Designing a minibinder against a RelE/ParE family toxin

A tryptophan on a target helix is the most distinctive residue of this site, which mixes hydrophobic and charged side chains along helices and a short strand. The target is a type II toxin-antitoxin system RelE/ParE family toxin from Alphaproteobacteria, possibly just one domain of it. All structures and changes in binding here are computed, not measured.

Target sequence: MLELVITKPAERHLEAIAAWTIKHWGQAQLETYKGGLENALVALMNNPHIGQNASDVRIGYRKYFIQDYWIYYEVTREAVIVHAFLHGRQNPSEHL

Starting binder, with three helices: SDDDDDDDDALDELLDAILYAAFANGGDFSREEFREFLAELSSARRAWRRSLGPSGHLGLRGVLKIIDQVEEEVLKFIAKKAAKAA

Each variant carries mutations in the binder and is compared with the reference, the best design so far, which is initially the starting binder.

What follows from I to K at position 18 in helix 1, with V to P at position 70 and L to F at position 75 in helix 3?

Prediction: Binding weakens greatly, and no reliable complex emerges. Binder I18 had touched target A16, V70 target E15, A18 and A19, and L75 target I22. Proline disrupts helices and is a plausible cause, though its effect is not isolated.

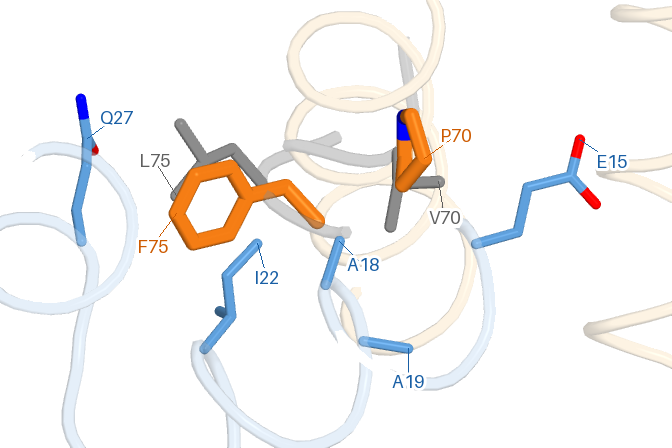
V to P at position 70 and L to F at position 75 near target A18, A19 and I22, with old side chains gray, new ones orange and target residues blue. Each close-up shows one of several predicted models, with close polar atoms joined by dashes; some don't hold up in repeat predictions, and the text doesn't count them.

How does helix 3 take L to V at position 64 and I to F at position 67?

Prediction: The pair is expected to weaken binding. Binder V64 keeps target E38 but loses K34. Binder F67 retains target L30, Y33 and K34 and adds L14, A18 and L37. More contact need not mean a better fit, and the ring may crowd this hydrophobic patch.

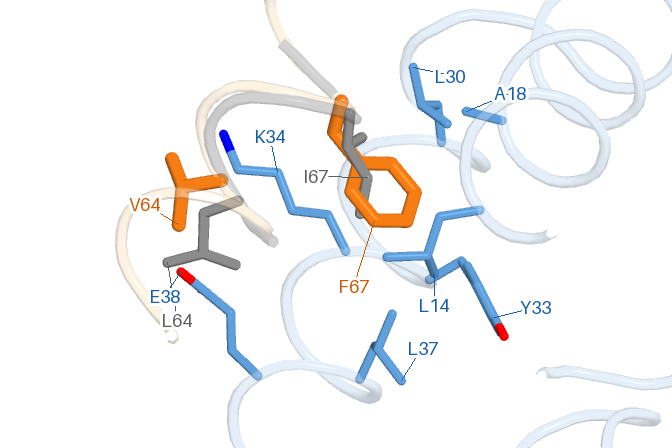
L to V at position 64 and I to F at position 67 beside target L30, Y33, K34 and E38.

What about L to A at position 15 and I to L at position 18, both in helix 1?

Prediction: Modelled binding hardly moves. Binder A15 rests against target R12, which the leucine only grazed, and L18 meets target A16 as the isoleucine did. The reference stays.

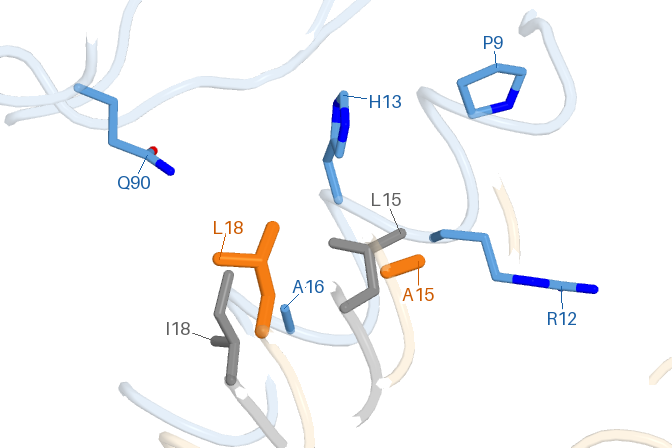
L to A at position 15 and I to L at position 18 near target R12 and A16.

Does helix 1 respond to D to Q at position 12 and L to I at position 15?

Prediction: No real change in binding is expected. Binder Q12 gives up the aspartate's salt bridge with target R12, while I15 settles against target R12 and H13. Either the bridge is worth little or the new packing offsets its loss.

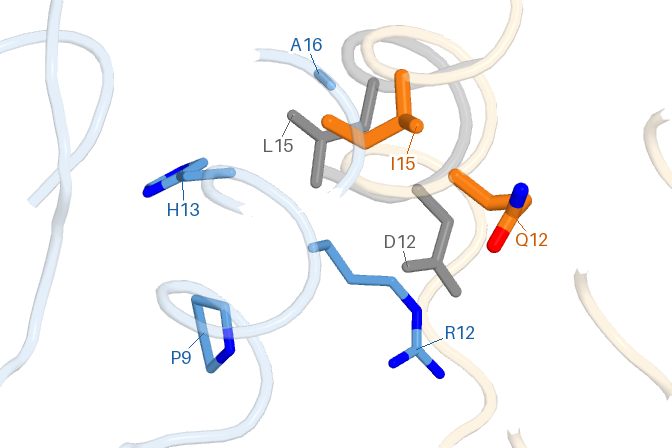
D to Q at position 12 and L to I at position 15 near target R12 and H13.

What comes of L to Q at position 11 in helix 1 and L to A at position 64 in helix 3?

Prediction: Computed binding stays about level. Binder Q11 keeps target P9 and adds a hydrogen bond to H13. Binder A64 only brushes target K34 and E38, which the leucine lay against, so a long side chain seems dispensable there.

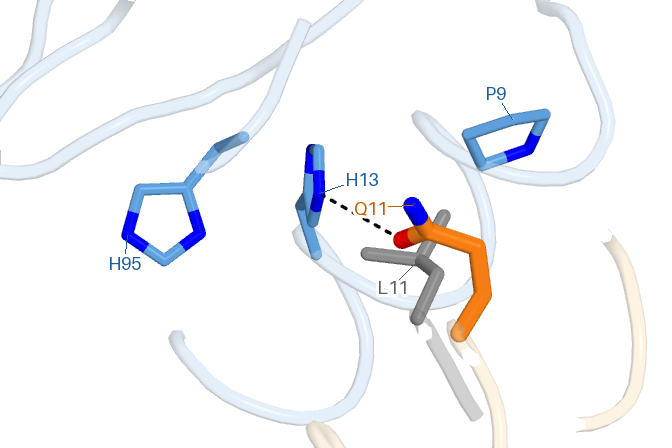
L to Q at position 11 near target P9, H13 and H95.

How does a variant fare with A to V at position 22, R to H at position 45 and D to W at position 68, one in each helix?

Prediction: It is predicted to weaken binding. Binder V22 adds target K23 to its contact with W20. However, binder H45 trades the arginine's salt bridge with target E15 for hydrogen bonds to E11 and E15, and W68 loses the aspartate's bridge to target K34. Either lost charge pair could be responsible.

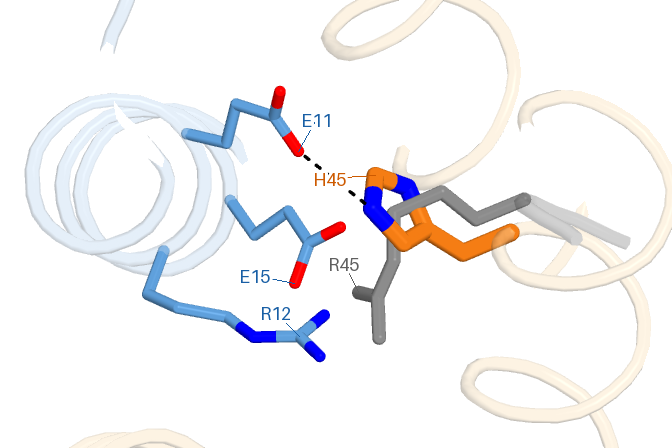
R to H at position 45 beside target E11, R12 and E15.

What happens in helix 1 with L to D at position 15 and D to T at position 16?

Prediction: The model leaves binding essentially unchanged. Binder L15 had only skimmed target R12 and A16, and neither new residue holds a steady contact, so there was probably little to lose.

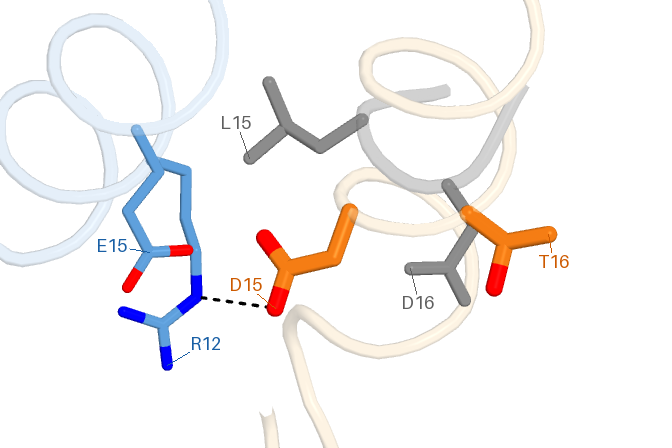
L to D at position 15 and D to T at position 16 near target R12 and E15, with the old binder laid onto the new pose.

Do L to E at position 14 in helix 1 and I to V at position 66 in helix 3 make a difference?

Prediction: Computed binding is much the same. Binder E14 keeps the leucine's contact with target H95 and adds a hydrogen bond to it. The shorter V66 holds target E11 and L14 but loses E15.

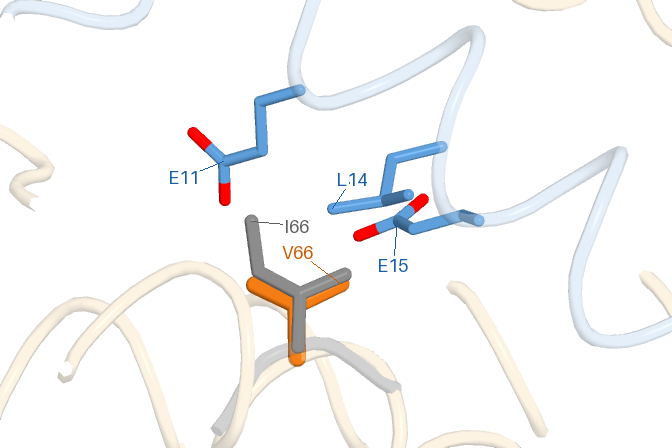
I to V at position 66 against target E11, L14 and E15.

What if I to V at position 66 comes with E to V at position 71, also in helix 3?

Prediction: This pairing is predicted to weaken binding. Binder V66 now loses target E11. Binder V71 still touches target I22, Q27 and L30, shedding both the glutamate's hydrogen bond to Q27 and its like-charge proximity to E31. Since V66 was tolerated before, suspicion falls on V71, a short, branched residue that helices accept less readily.

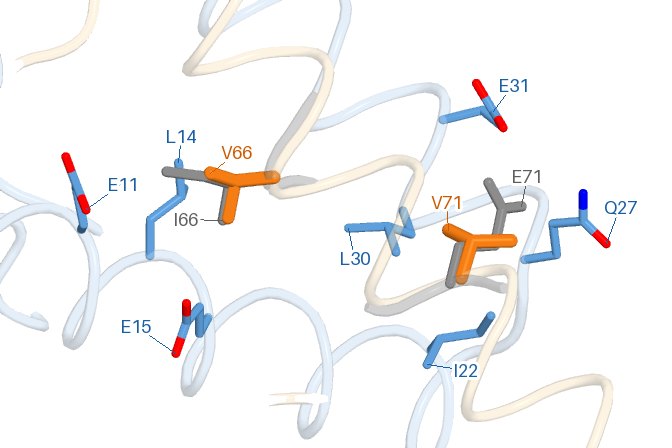
I to V at position 66 and E to V at position 71 near target L14, E15, I22, Q27 and L30.

What results from A to L at position 22 in helix 1 and L to Y at position 41 in helix 2?

Prediction: Together they are predicted to strengthen binding, and this variant becomes the reference. Binder L22 offers target W20 a larger hydrophobic partner than alanine did. Binder Y41 lies against target E15 and hydrogen bonds to it, where the leucine scarcely reached. Binder D8 also gains a salt bridge with target K8. Either mutation could supply the gain.

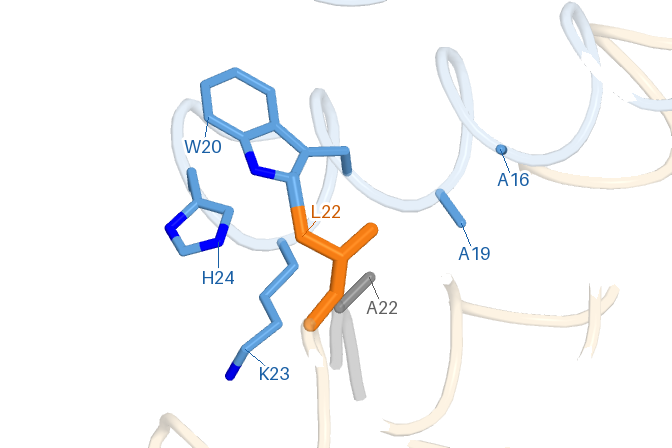
A to L at position 22 near target A19, W20 and K23.

What is the effect of A to G at position 24 in helix 1 and V to A at position 63 in helix 3?

Prediction: Modelled binding strengthens, and both mutations pass into the reference. Position 24 has no steady target contact either way. Binder A63 keeps only target I6, losing L14, L37 and L41, but binder L60 gains target M45 and binder L22 gains target A19. A smaller side chain may let the helix seat better.

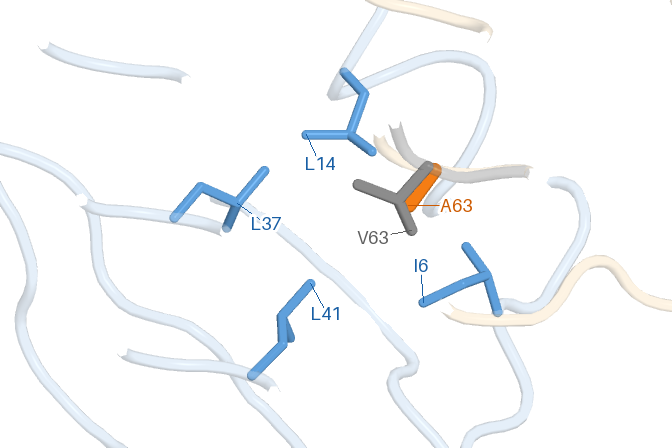
V to A at position 63 among target I6, L14, L37 and L41.

Is binding affected by A to E at position 17 and Y to L at position 20 in helix 1, with K to R at position 84 in helix 3?

Prediction: The set is expected to weaken binding. None of these positions touches the target steadily, before or after, so their own contacts offer no explanation. Elsewhere, binder D28 loses its salt bridge with target K23, and binder R49 approaches the like-charged target R12.

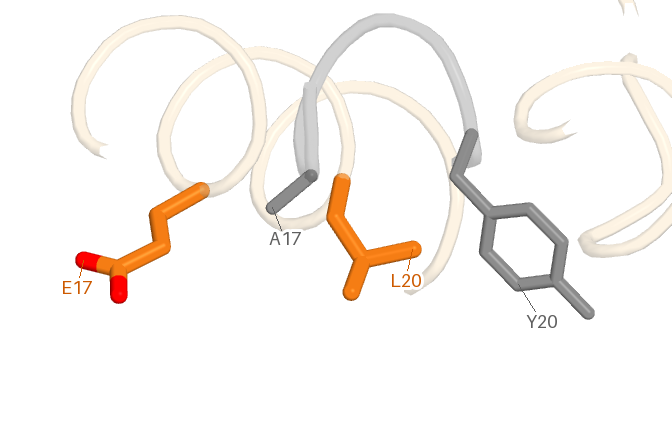
A to E at position 17 and Y to L at position 20, with no target residue close enough to draw.

How about A to E at position 17 with two helix 2 mutations, R to H at position 45 and W to M at position 48?

Prediction: Binding comes out weaker in the model. Positions 17 and 48 remain without steady target contacts. Binder H45 replaces the salt bridge to target E15 with a hydrogen bond, probably a poorer match for a carboxylate, since histidine is mostly uncharged.

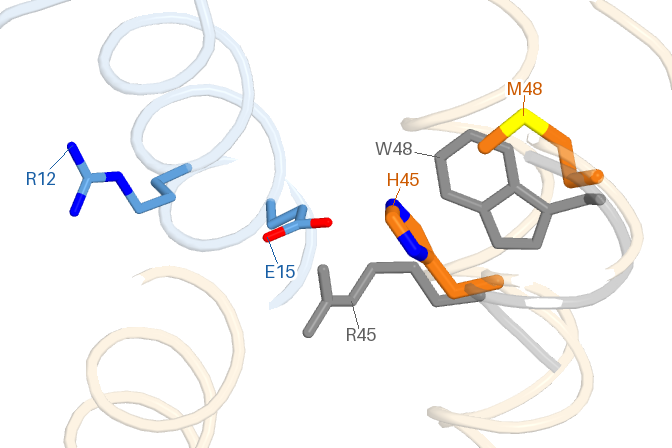
R to H at position 45 and W to M at position 48 near target R12 and E15.

What do L to D at position 22 in helix 1 and H to Y at position 57 in a loop produce?

Prediction: They are predicted to weaken binding. Binder Y57 touches target V5 as the histidine did, but D22 loses the leucine's hold on target A19, W20 and K23. The pose shifts, breaking salt bridges to target K8 and R12. A carboxylate likely suits this largely nonpolar surface poorly.

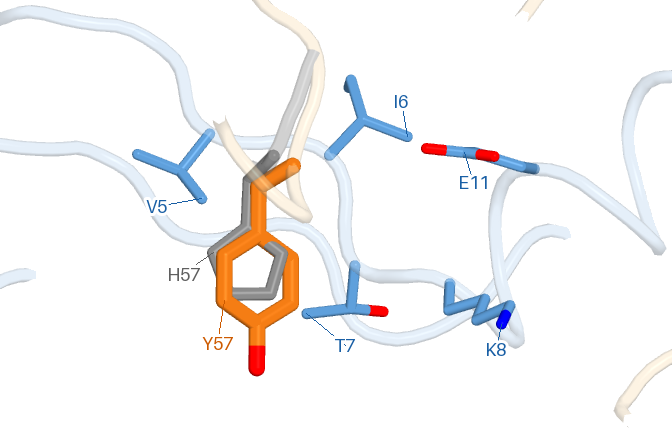
H to Y at position 57 near target V5, I6 and T7.

What follows from L to A at position 14 and A to E at position 17 in helix 1, with E to L at position 71 in helix 3?

Prediction: The combination is predicted to strengthen binding and becomes the reference. Positions 14 and 17 have no steady target contact here, before or after. Binder L71 keeps target I22, Q27 and L30, losing the hydrogen bond to Q27 and the like charge near E31. Valine did the same in a variant that fared worse, so charge removal is not the whole story. Leucine's reach and helix preference may matter, though its contribution is not isolated.

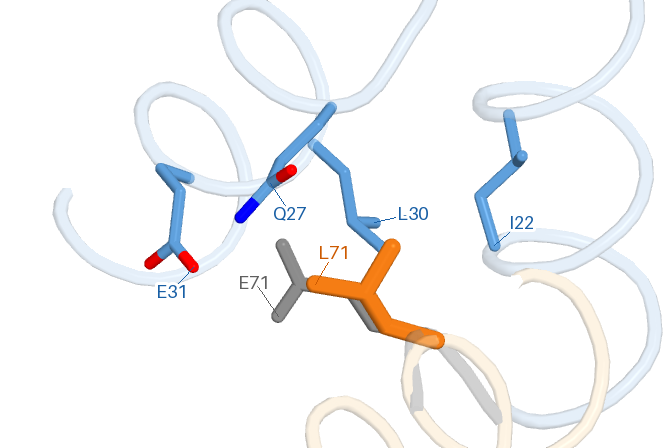
E to L at position 71 beside target I22, Q27, L30 and E31.

Where do R to H at position 45 in helix 2 and L to K at position 75 in helix 3 lead?

Prediction: Modelled binding weakens sharply. Binder H45 loses the salt bridge to target E15 and only grazes E11, R12 and E15. Binder K75 brushes target Q27 as the leucine did, and binder D28 loses its bridge to target K23. The missing charge pairs may contribute, but they do not clearly explain so large a drop.

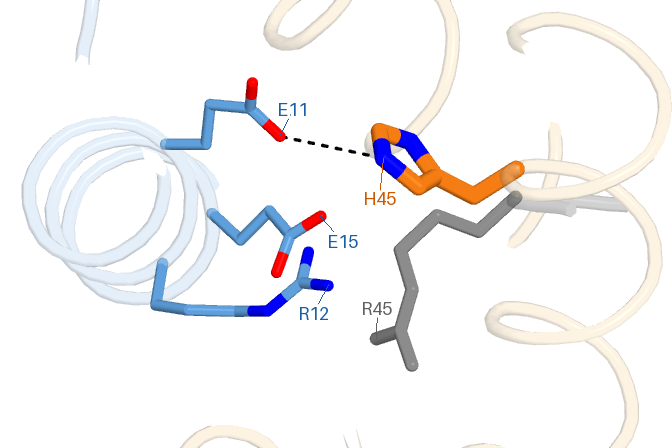
R to H at position 45 near target E11, R12 and E15.

And R to H at position 45 with Q to M at position 69 in helix 3?

Prediction: This is expected to weaken binding. Position 69 makes no steady target contact in either form. Binder H45 hydrogen bonds to target E11 instead of bridging to E15, and binder D8 and L11 lose their contacts with target K8. Every variant with H45 fares worse, which implicates the loss of arginine, although it never changes alone.

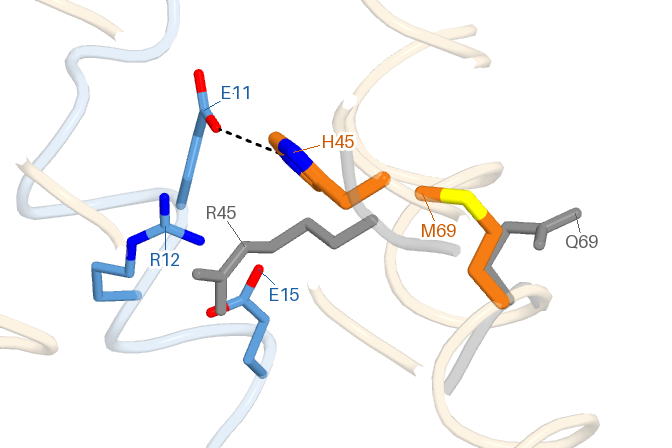
R to H at position 45 and Q to M at position 69 near target E11, R12 and E15.

What happens with R to L at position 49 in helix 2, plus L to P at position 60 and I to T at position 67 in helix 3?

Prediction: Computed binding weakens greatly, with no dependable placement of the binder. Binder R49 had formed a salt bridge with target E11, L60 had covered target L4, L41 and M45, and I67 target L30, Y33 and K34. Lost charge, a proline and a polar residue on a hydrophobic patch could each do harm.

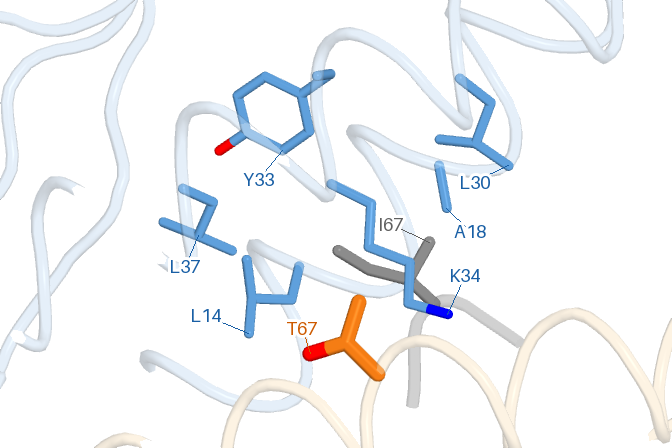
I to T at position 67 near target L30, Y33 and K34, with the variant laid onto the earlier design's pose.

The best design overall carries A14, E17, L22, G24, Y41, A63 and L71. Its interface is modelled with confidence, and it is predicted to bind far more strongly than the starting binder.

Final sequence: SDDDDDDDDALDEALDEILYALFGNGGDFSREEFREFLAEYSSARRAWRRSLGPSGHLGLRGALKIIDQVLEEVLKFIAKKAAKAA

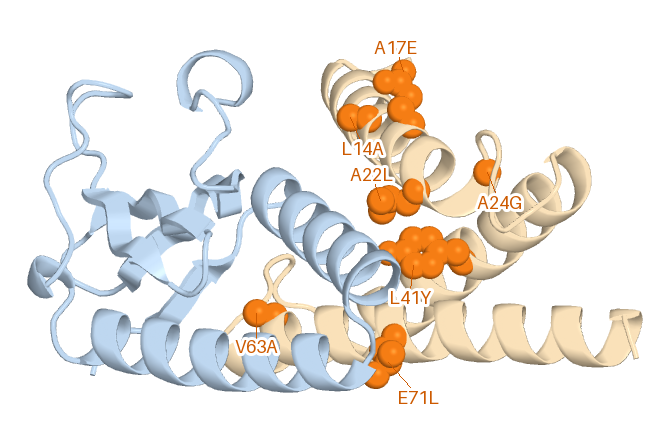
The whole final complex, with the target pale blue, the binder pale orange and side chains that differ from the start as orange spheres.

The predictions favor a hydrophobic face on binder helix 3: L60 against target L4, L41 and M45, a small A63 by target I6, I67 against target L30 and Y33, V70 over target A18 and A19, and L71 by target I22. They also favor leucine at binder position 22 against target W20. The backbone of binder L58 hydrogen bonds to target I6 in both the starting and final designs, though it is never tested.

The target's acidic E11 and E15 appear to want positive charges and hydrogen bond donors, supplied by binder R49, R45 and Y41. Binder D8, D12, D28 and D68 pair with target K8, R12, K23 and K34, while binder positions 11, 12, 14 and 15 seem tolerant of change. With the caution that mutations always come in groups, the predictions argue against proline in helix 3, histidine at position 45, aspartate at 22, valine at 71, and an aromatic or polar residue at 67.